# Mutating an antibody Fv against a BrnT family toxin

The target is a bacterial BrnT family toxin: MQLAWDPKKAAYNLRKHGVSFKEAATVFGDPFTVTFGDPDHSTEENRYLTIGRSENQSMLIVVHADRGEEVRIISARRATPRERRFYEEKEQT

The starting Fv, numbered sequentially along each chain: VH: EVQLLESGGGLVQPGGSLRLSCAASGFTLSSYAMSWVRQAPGKGLEWVSSISNSGDRTYYADSVKGRFTISRDNSKNTLYLQMNSLRAEDTAVYYCARLYFSSEIGSYSMDVWGQGTTVTVSS VL: QAVLTQPASLSASPGASASLTCTLRSGISVEYFPIYWYQQKPGSPPQYLLRYFSDSNKQQGSGVPSRFSGSKDASANAGILLISGLQSEDEADYYCMINLRGSSVFGGGTKLTVL

Predicted structure:
Amino acid sequence: MQLAWDPKKAAYNLRKHGVSFKEAATVFGDPFTVTFGDPDHSTEENRYLTIGRSENQSMLIVVHADRGEEVRIISARRATPRERRFYEEKEQT
Amino acid sequence: EVQLLESGGGLVQPGGSLRLSCAASGFTLSSYAMSWVRQAPGKGLEWVSSISNSGDRTYYADSVKGRFTISRDNSKNTLYLQMNSLRAEDTAVYYCARLYFSSEIGSYSMDVWGQGTTVTVSS
Amino acid sequence: QAVLTQPASLSASPGASASLTCTLRSGISVEYFPIYWYQQKPGSPPQYLLRYFSDSNKQQGSGVPSRFSGSKDASANAGILLISGLQSEDEADYYCMINLRGSSVFGGGTKLTVL
């Protein structure tokens, strides 16, 4: 898997969402990520949403396109409380 | 003391089935994600499967998808691996391992391992 | 092509240092993945040693001596386990591991001999 992104999109995403694409890339090292397809926006490339924890301990939503072994990051933001609950599996015991 | 103990290994013919168990003691299994890791004789470690602490997410190596099923019974503090359609290449020592999640670092280390149970697939 | 490549064996003298490498396949950048290290002595299950993502994001396993440390060599696309002050008890097999989108992947292991 090779990660790639447009530097201009990365700068915009950092200003708008406060999330760098370097941090977003670390989500792909989370062994318990959940990935959804986005068929409504997939014409010539497969687009996906991946929910996972970054190495900075942030729960992120990463929008990416996959082509072969390349994963291109399109956008990233912090998960909402509802999205975080979807990812979190454990109950308080 | 925190311990994991595998059982259920043995000799089985190709195409057969086995169910491995991994009994946890000294901690509550439901608080941890778990993995199965195997090691063929004289070979390295190979990850087989992982399961989230609630059991709602399971992951499998391509070599075992469709044949192996990881599960857990939190009331018995036990992890399972159902192995169907066994092949000679499944011959290995099977370890269960606890995945420790450190929220301070975002770490998923395999911090506790069992002693292993041996599965031999041979005619 | 293997996802993680480790040399099969390495020898070093007592008191010296050993540098064990874990090279990621072309197309998988070491920059974005924490490298986990495990030690296995003959007849025993593996034990967790440490993980290394960066100097500010690393973890030593419980009870693991500080002479074990992790780093990365970006130009070689590799994780590195450094063992300084080698002792006879460090003779073991060493495995690196990464998590990759729900899978865990081990290297082939390095047998360290202390002579």
């Amino acid at each position: 898997m090779q990660l790639a992104w447009d530097p201009k999109k990365a700068a915009y995403n950092l200003r708008k969402h406060g999330v760098s694409f370097k941090e977003a890339a670390t989500v792909f090292g989370d062994p318990f990520t959940v990935t959804f397809g986005d068929p409504d926006h997939s014409t010539e490339e497969n687009r996906y949403l991946t929910i996972g924890r970054s190495e900075n301990q942030s729960m992120l939503i990463v929008v990416h396109a996959d082509r072969g072994e390349e994963v291109r990051i399109i956008s990233a933001r912090r998960a909402t409380p509802r999205e975080r609950r979807f990812y979190e599996e454990k109950e308080q015991t | 003391e925190v311990q994991l103990l595998e059982s259920g290994g043995g000799l089985v013919q190709p195409g057969g089935s086995l169910r491995l168990s991994c009994a946890a003691s000294g901690f509550t299994l439901s608080s941890y994600a778990m993995s199965w890791v195997r090691q063929a004789p004289g070979k390295g470690l190979e990850w087989v499967s992982s399961i989230s602490n609630s059991g709602d997410r399971t992951y499998y190596a391509d070599s075992v998808k469709g044949r192996f099923t990881i599960s857990r019974d939190n009331s018995k503090n036990t992890l399972y691996l159902q192995m169907n359609s066994l092949r000679a290449e499944d011959t290995a020592v099977y370890y269960c391992a606890r995945l420790y999640f450190s929220s301070e670092i975002g770490s998923y280390s395999m911090d506790v391992w069992g002693q292993g149970t041996t599965v031999t697939v041979s005619s | 092509q293997a996802v993680l490549t480790q040399p099969a064996s390495l020898s070093a003298s007592p008191g010296a240092s050993a540098s064990l490498t874990c090279t990621l396949r072309s197309g998988i950048s070491v920059e974005y993945f924490p490298i986990y290290w495990y030690q296995q002595k003959p007849g025993s299950p593996p034990q967790y040693l440490l993980r290394y993502f960066s100097d500010s994001n690393k973890q030593q396993g419980s009870g693991v001596p500080s002479r074990f440390s992790g780093s990365k060599d970006a130009s070689a696309n590799a994780g590195i386990l450094l063992i300084s002050g080698l002792q006879s008890e460090d003779e073991a097999d060493y495995y690196c591991m990464i998590n990759l989108r729900g899978s865990s992947v081990f290297g082939g292991g390095t047998k360290l001999t202390v002579l």

Every structure and binding outcome here comes from computation, not experiment.

## Round 1

Arginine goes in place of light-chain Tyr32, which rests against target Trp5 and Ala25. Predicted affinity falls far below that of the starting design, which remains the baseline. The variant cannot be placed reliably on the target, so we can only infer that a flexible, charged side chain suits this nonpolar patch less than a ring does.

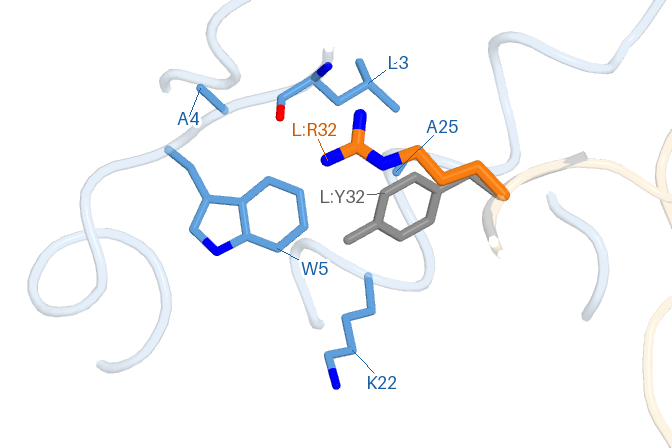
Arginine (orange) in place of light-chain Tyr32 (gray), overlaid on the earlier pose, with target Trp5, Lys22 and Ala25 (blue). Here and below, any dashes link polar atoms that lie close in one sampled model; the text follows the consensus of the predictions, so the two can differ.

## Round 2

Isoleucine goes in place of heavy-chain Tyr108, a CDR-H3 residue lying against target Pro31 and Phe32. Modelled binding after this mutation is much weaker, and the baseline stays. No dependable complex emerges, but the result suggests that hydrophobicity alone cannot replace tyrosine's broad ring.

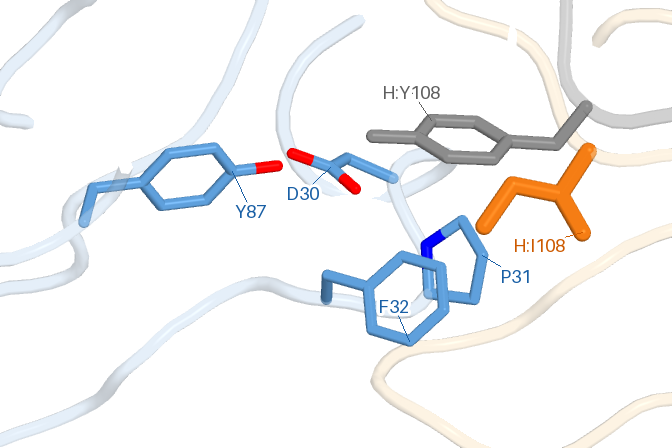
Isoleucine in place of heavy-chain Tyr108, with target Pro31, Phe32 and Tyr87.

## Round 3

Threonine goes in place of heavy-chain Ile105, which only grazes target Glu55 and Gln57. The mutation is predicted to help binding and joins the baseline. Threonine touches the same residues just as lightly, while light-chain Phe33 gains contact with target Phe28. A smaller, polar side chain may be more comfortable at this polar edge.

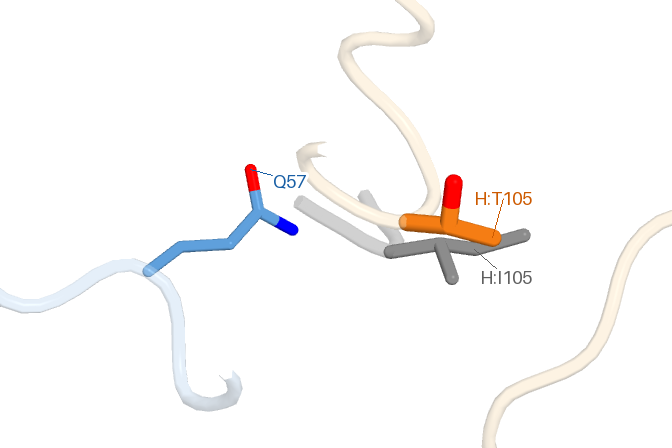
Threonine in place of heavy-chain Ile105, with target Gln57.

## Round 4

This round puts arginine in place of heavy-chain Tyr108, the ring against target Pro31 and Phe32. Computed affinity declines steeply, so tyrosine stays.

Arginine keeps the Pro31 contact, forms a salt bridge with target Asp30 and hydrogen-bonds to target Tyr87. However, it leaves Phe32 and approaches the positive target Arg53. Backbone hydrogen bonds from heavy-chain Ser103 and Glu104 to target Gln57 also disappear. The new polar contacts apparently cannot pay for these losses and the repulsion.

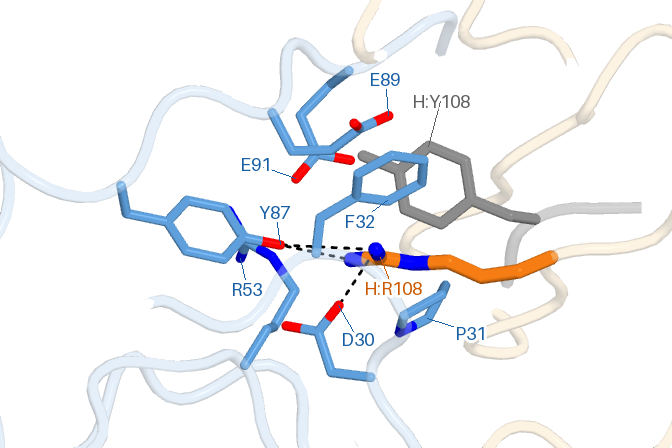
Arginine in place of heavy-chain Tyr108, with target Asp30, Pro31, Phe32, Arg53 and Tyr87.

## Round 5

Tryptophan goes in place of heavy-chain Phe101, which leans on target Arg53. Binding is expected to be weaker, and the mutation is dropped. Tryptophan meets the same arginine, so the contacts do not explain the decline.

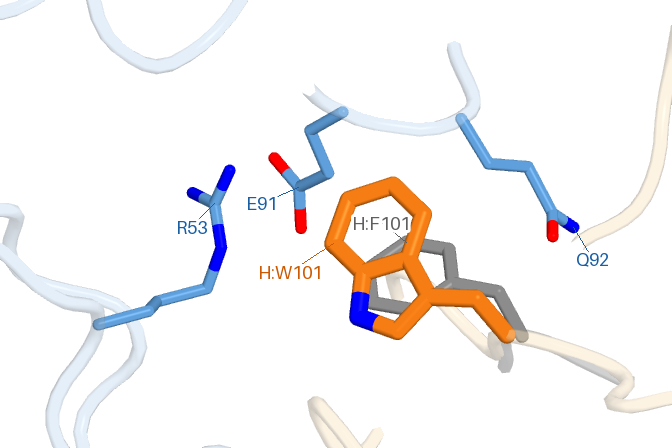
Tryptophan in place of heavy-chain Phe101, with target Arg53, Glu91 and Gln92.

## Round 6

In CDR-L1, arginine goes in place of light-chain Ile28, which touches target Met1. This badly hurts predicted binding, and the baseline holds.

Arginine still reaches Met1 and adds a salt bridge to target Glu69. But light-chain Gly27 loses its backbone hydrogen bond with target Leu3, and heavy-chain Asp56 loses its salt bridge with target Lys90. Accommodating the longer side chain may shift how the whole Fv sits.

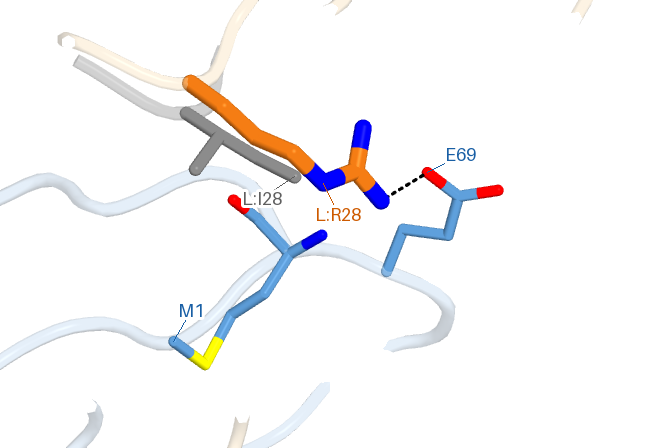
Arginine in place of light-chain Ile28, with target Met1 and Glu69.

## Round 7

Proline goes in place of heavy-chain Tyr59, which lies against target Phe32 and hydrogen-bonds to the target backbone at Phe32 and Thr33. Predicted affinity declines, so the baseline is unchanged. Proline still touches Phe32, and heavy-chain Ser50 and Arg57 now press against it too. Tyrosine's hydrogen bonds are gone, though, which probably outweighs the added packing.

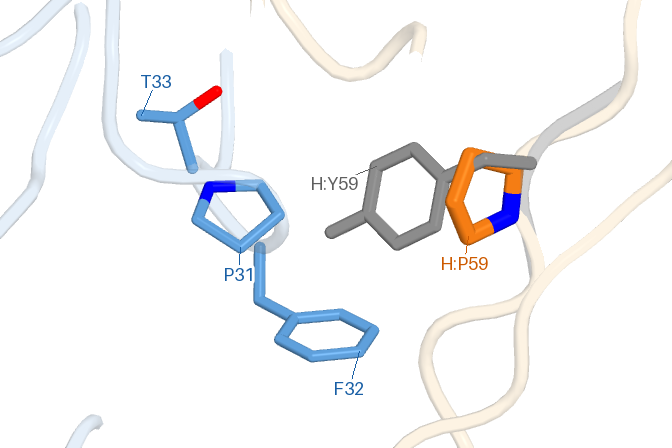
Proline in place of heavy-chain Tyr59, with target Pro31, Phe32 and Thr33.

## Round 8

This round combines tryptophan in place of heavy-chain Ser52, leucine in place of heavy-chain Tyr108 and glutamate in place of light-chain Tyr32. On the target, the serine touches Phe32, the heavy-chain tyrosine Pro31 and Phe32, and the light-chain tyrosine Trp5, Lys22 and Ala25.

Modelled binding is far weaker, and none is kept. There is no trustworthy structure to inspect. Both tyrosines have already proved sensitive to replacement, so the tryptophan cannot be singled out.

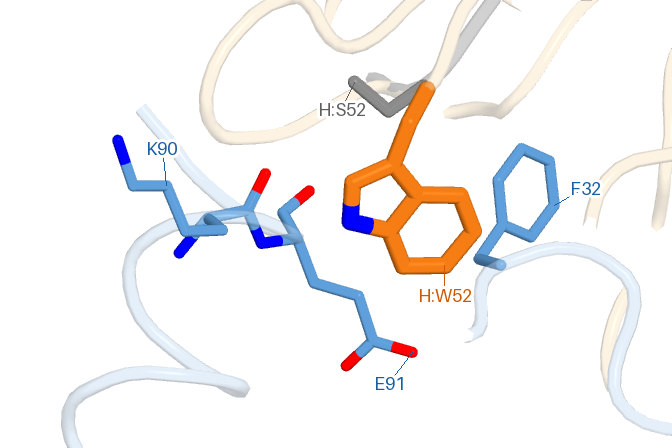
Tryptophan in place of heavy-chain Ser52, overlaid on the earlier pose, with target Phe32, Lys90 and Glu91.

## Round 9

Leucine goes in place of heavy-chain Ser52, beside target Phe32. The mutation helps computed binding and enters the baseline. Leucine keeps that contact and extends to target Lys90 and Glu91, while heavy-chain Arg57 settles against target Tyr87. It likely fills space that serine leaves open.

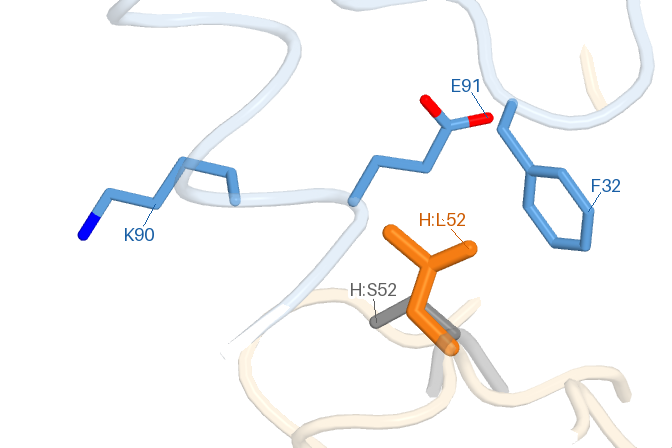
Leucine in place of heavy-chain Ser52, with target Phe32, Lys90 and Glu91.

## Round 10

Histidine goes in place of heavy-chain Ser103, whose backbone hydrogen-bonds to target Gln57. Predicted affinity shows no real departure from the baseline, which stands. The bond survives, presumably because it needs no particular side chain. Heavy-chain Phe101 loses contact with target Arg53 at no evident cost.

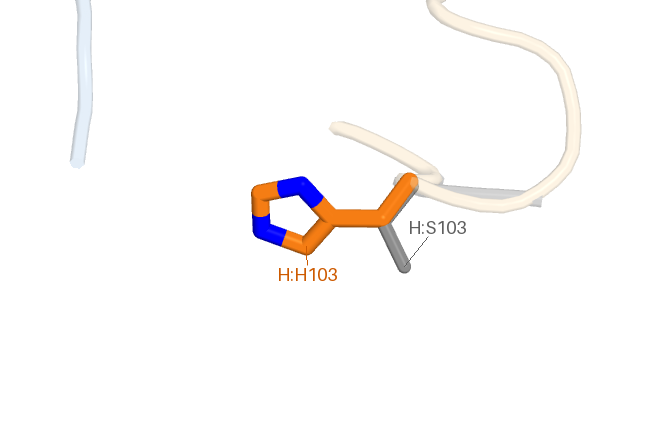
Histidine in place of heavy-chain Ser103, with no target residue close enough to draw.

## Round 11

Methionine goes in place of heavy-chain Arg57. The arginine hydrogen-bonds to the target backbone at Phe32 and Tyr87, and lies along target Val34, Tyr87 and Lys90. Expected binding is much weaker, so arginine stays.

Methionine retains contact with Val34 and Lys90 but makes neither hydrogen bond. It seems to mimic arginine's nonpolar stem while lacking the donors at its tip.

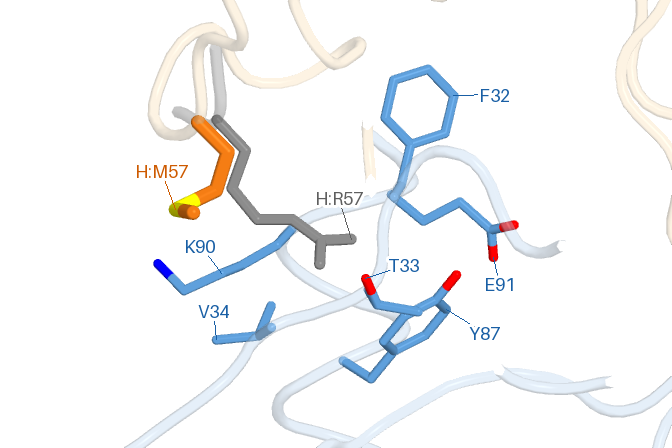
Methionine in place of heavy-chain Arg57, with target Phe32, Val34, Tyr87 and Lys90.

## Round 12

Asparagine goes in place of heavy-chain Ser103, which bonds through its backbone to target Gln57. This neither helps nor hurts predicted binding appreciably, and it is not adopted. The bond again persists, suggesting a tolerant position.

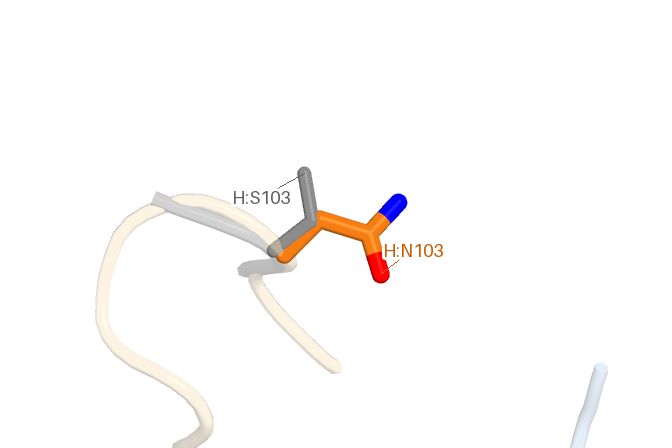
Asparagine in place of heavy-chain Ser103, with no target residue near enough to show.

## Round 13

This round puts threonine in place of heavy-chain Leu52, lysine in place of heavy-chain Ser103 and tyrosine in place of light-chain Asn99. The leucine touches target Phe32, Lys90 and Glu91, the serine's backbone bonds to target Gln57, and the asparagine meets target Gly29 and Pro31.

Predicted affinity improves, and all three join the baseline. Threonine keeps Phe32 and Glu91 but gives up Lys90, lysine preserves the backbone bond, and tyrosine sits against Gly29 and Pro31. A ring might cover that glycine and proline surface better, but no mutation is isolated, so the credit belongs to the set.

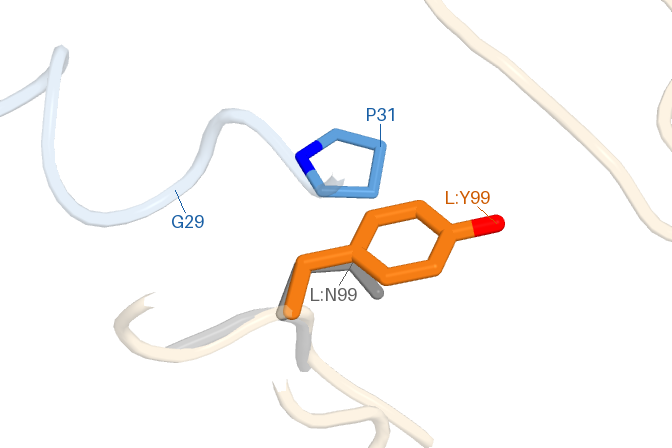
Tyrosine in place of light-chain Asn99, with target Gly29 and Pro31.

## Round 14

Arginine goes in place of light-chain Asn57, which hydrogen-bonds to both the backbone and side chain of target Glu55. Computed binding is about the same, and asparagine stays. Arginine keeps the backbone bond and trades the other for one to target Asn56, while light-chain Pro34 loses touch with Glu55. The gains and losses plausibly cancel.

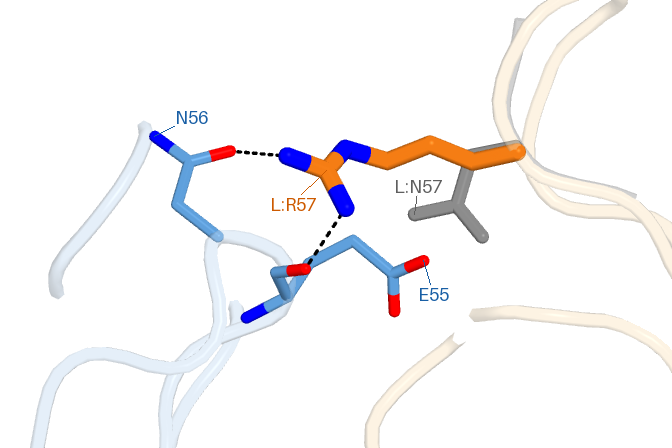
Arginine in place of light-chain Asn57, with target Glu55 and Asn56.

## Round 15

Here we have isoleucine in place of heavy-chain Tyr59, glutamine in place of heavy-chain Lys103 and glutamine in place of light-chain Tyr32. The old residues engage, respectively, target Phe32 and Thr33, target Gln57, and target Trp5, Lys22 and Ala25.

The combination greatly hurts modelled binding and is discarded. Isoleucine touches Phe32 without tyrosine's hydrogen bonds, light-chain Gln32 reaches only Ala25, and light-chain Glu31 loses its salt bridge to Lys22. The backbone bond to Gln57 holds, so the missing tyrosines are the likelier causes.

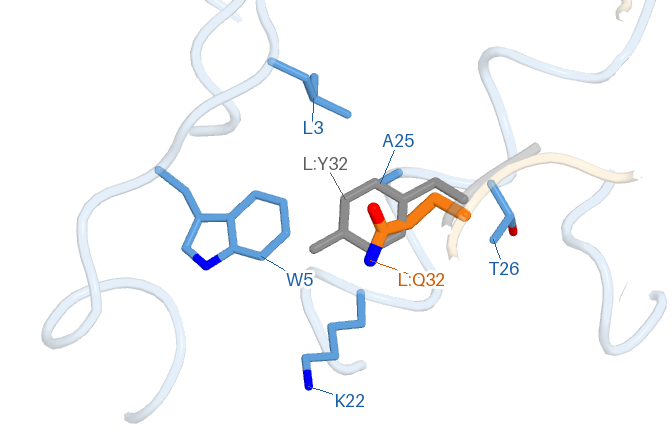
Glutamine in place of light-chain Tyr32, with target Trp5, Lys22 and Ala25.

## Round 16

This round puts tyrosine in place of heavy-chain Asp56, threonine in place of heavy-chain Tyr59 and leucine in place of light-chain Phe33. The aspartate contacts target Lys90, Glu91 and Thr93, bonding to the Glu91 backbone. Tyr59 bonds to the target backbone at Phe32 and Thr33, and the phenylalanine touches target Phe28.

Predicted affinity declines, and the baseline stands. Heavy-chain Tyr56 retains only Lys90, the threonine and leucine merely brush the target, and the salt bridge from light-chain Glu31 to target Lys22 breaks. Every mutated site loses contact, so each may contribute.

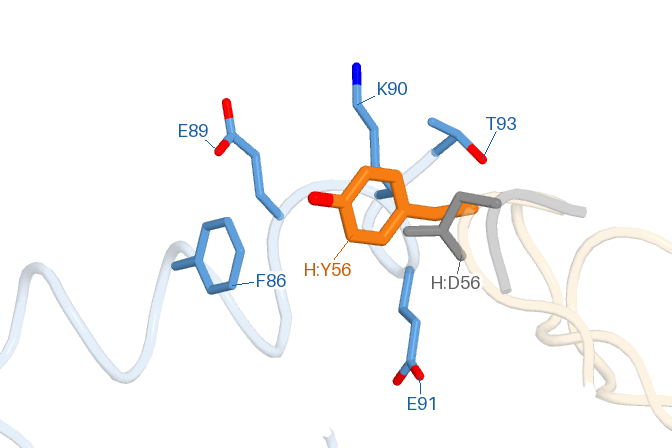
Tyrosine in place of heavy-chain Asp56, with target Lys90, Glu91 and Thr93.

## The best design and what the target wants

The best design comes from round 13 and is predicted to bind far better than the start. It carries threonine in place of heavy-chain Ser52 and Ile105, lysine in place of heavy-chain Ser103, and tyrosine in place of light-chain Asn99.

Its sequence: VH: EVQLLESGGGLVQPGGSLRLSCAASGFTLSSYAMSWVRQAPGKGLEWVSSITNSGDRTYYADSVKGRFTISRDNSKNTLYLQMNSLRAEDTAVYYCARLYFSKETGSYSMDVWGQGTTVTVSS VL: QAVLTQPASLSASPGASASLTCTLRSGISVEYFPIYWYQQKPGSPPQYLLRYFSDSNKQQGSGVPSRFSGSKDASANAGILLISGLQSEDEADYYCMIYLRGSSVFGGGTKLTVL

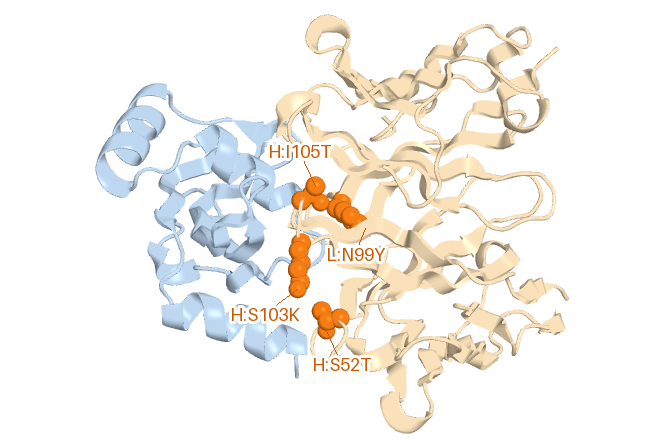
The final complex, with the target pale blue, the binder pale orange and side chains that differ from the start as orange spheres.

The predictions favor aromatic rings on the target's nonpolar patches: heavy-chain Tyr108 on Pro31 and Phe32, and light-chain Tyr32 on Trp5 and Ala25. They also favor side chains that hydrogen-bond to the target backbone around Phe32, as heavy-chain Arg57 and Tyr59 do.

Around that core, heavy-chain position 52 does well with leucine, or with threonine alongside heavy-chain Lys103 and light-chain Tyr99. Heavy-chain position 105 prefers small, polar threonine to isoleucine. Heavy-chain position 103 and light-chain position 57 tolerate the single mutations tried.

The predictions argue against replacing the core tyrosines or heavy-chain Arg57, and against enlarging heavy-chain Phe101 to tryptophan. They also disfavor gaining a salt bridge at the expense of existing packing and backbone hydrogen bonds, as happens with arginine at heavy-chain position 108 or light-chain position 28.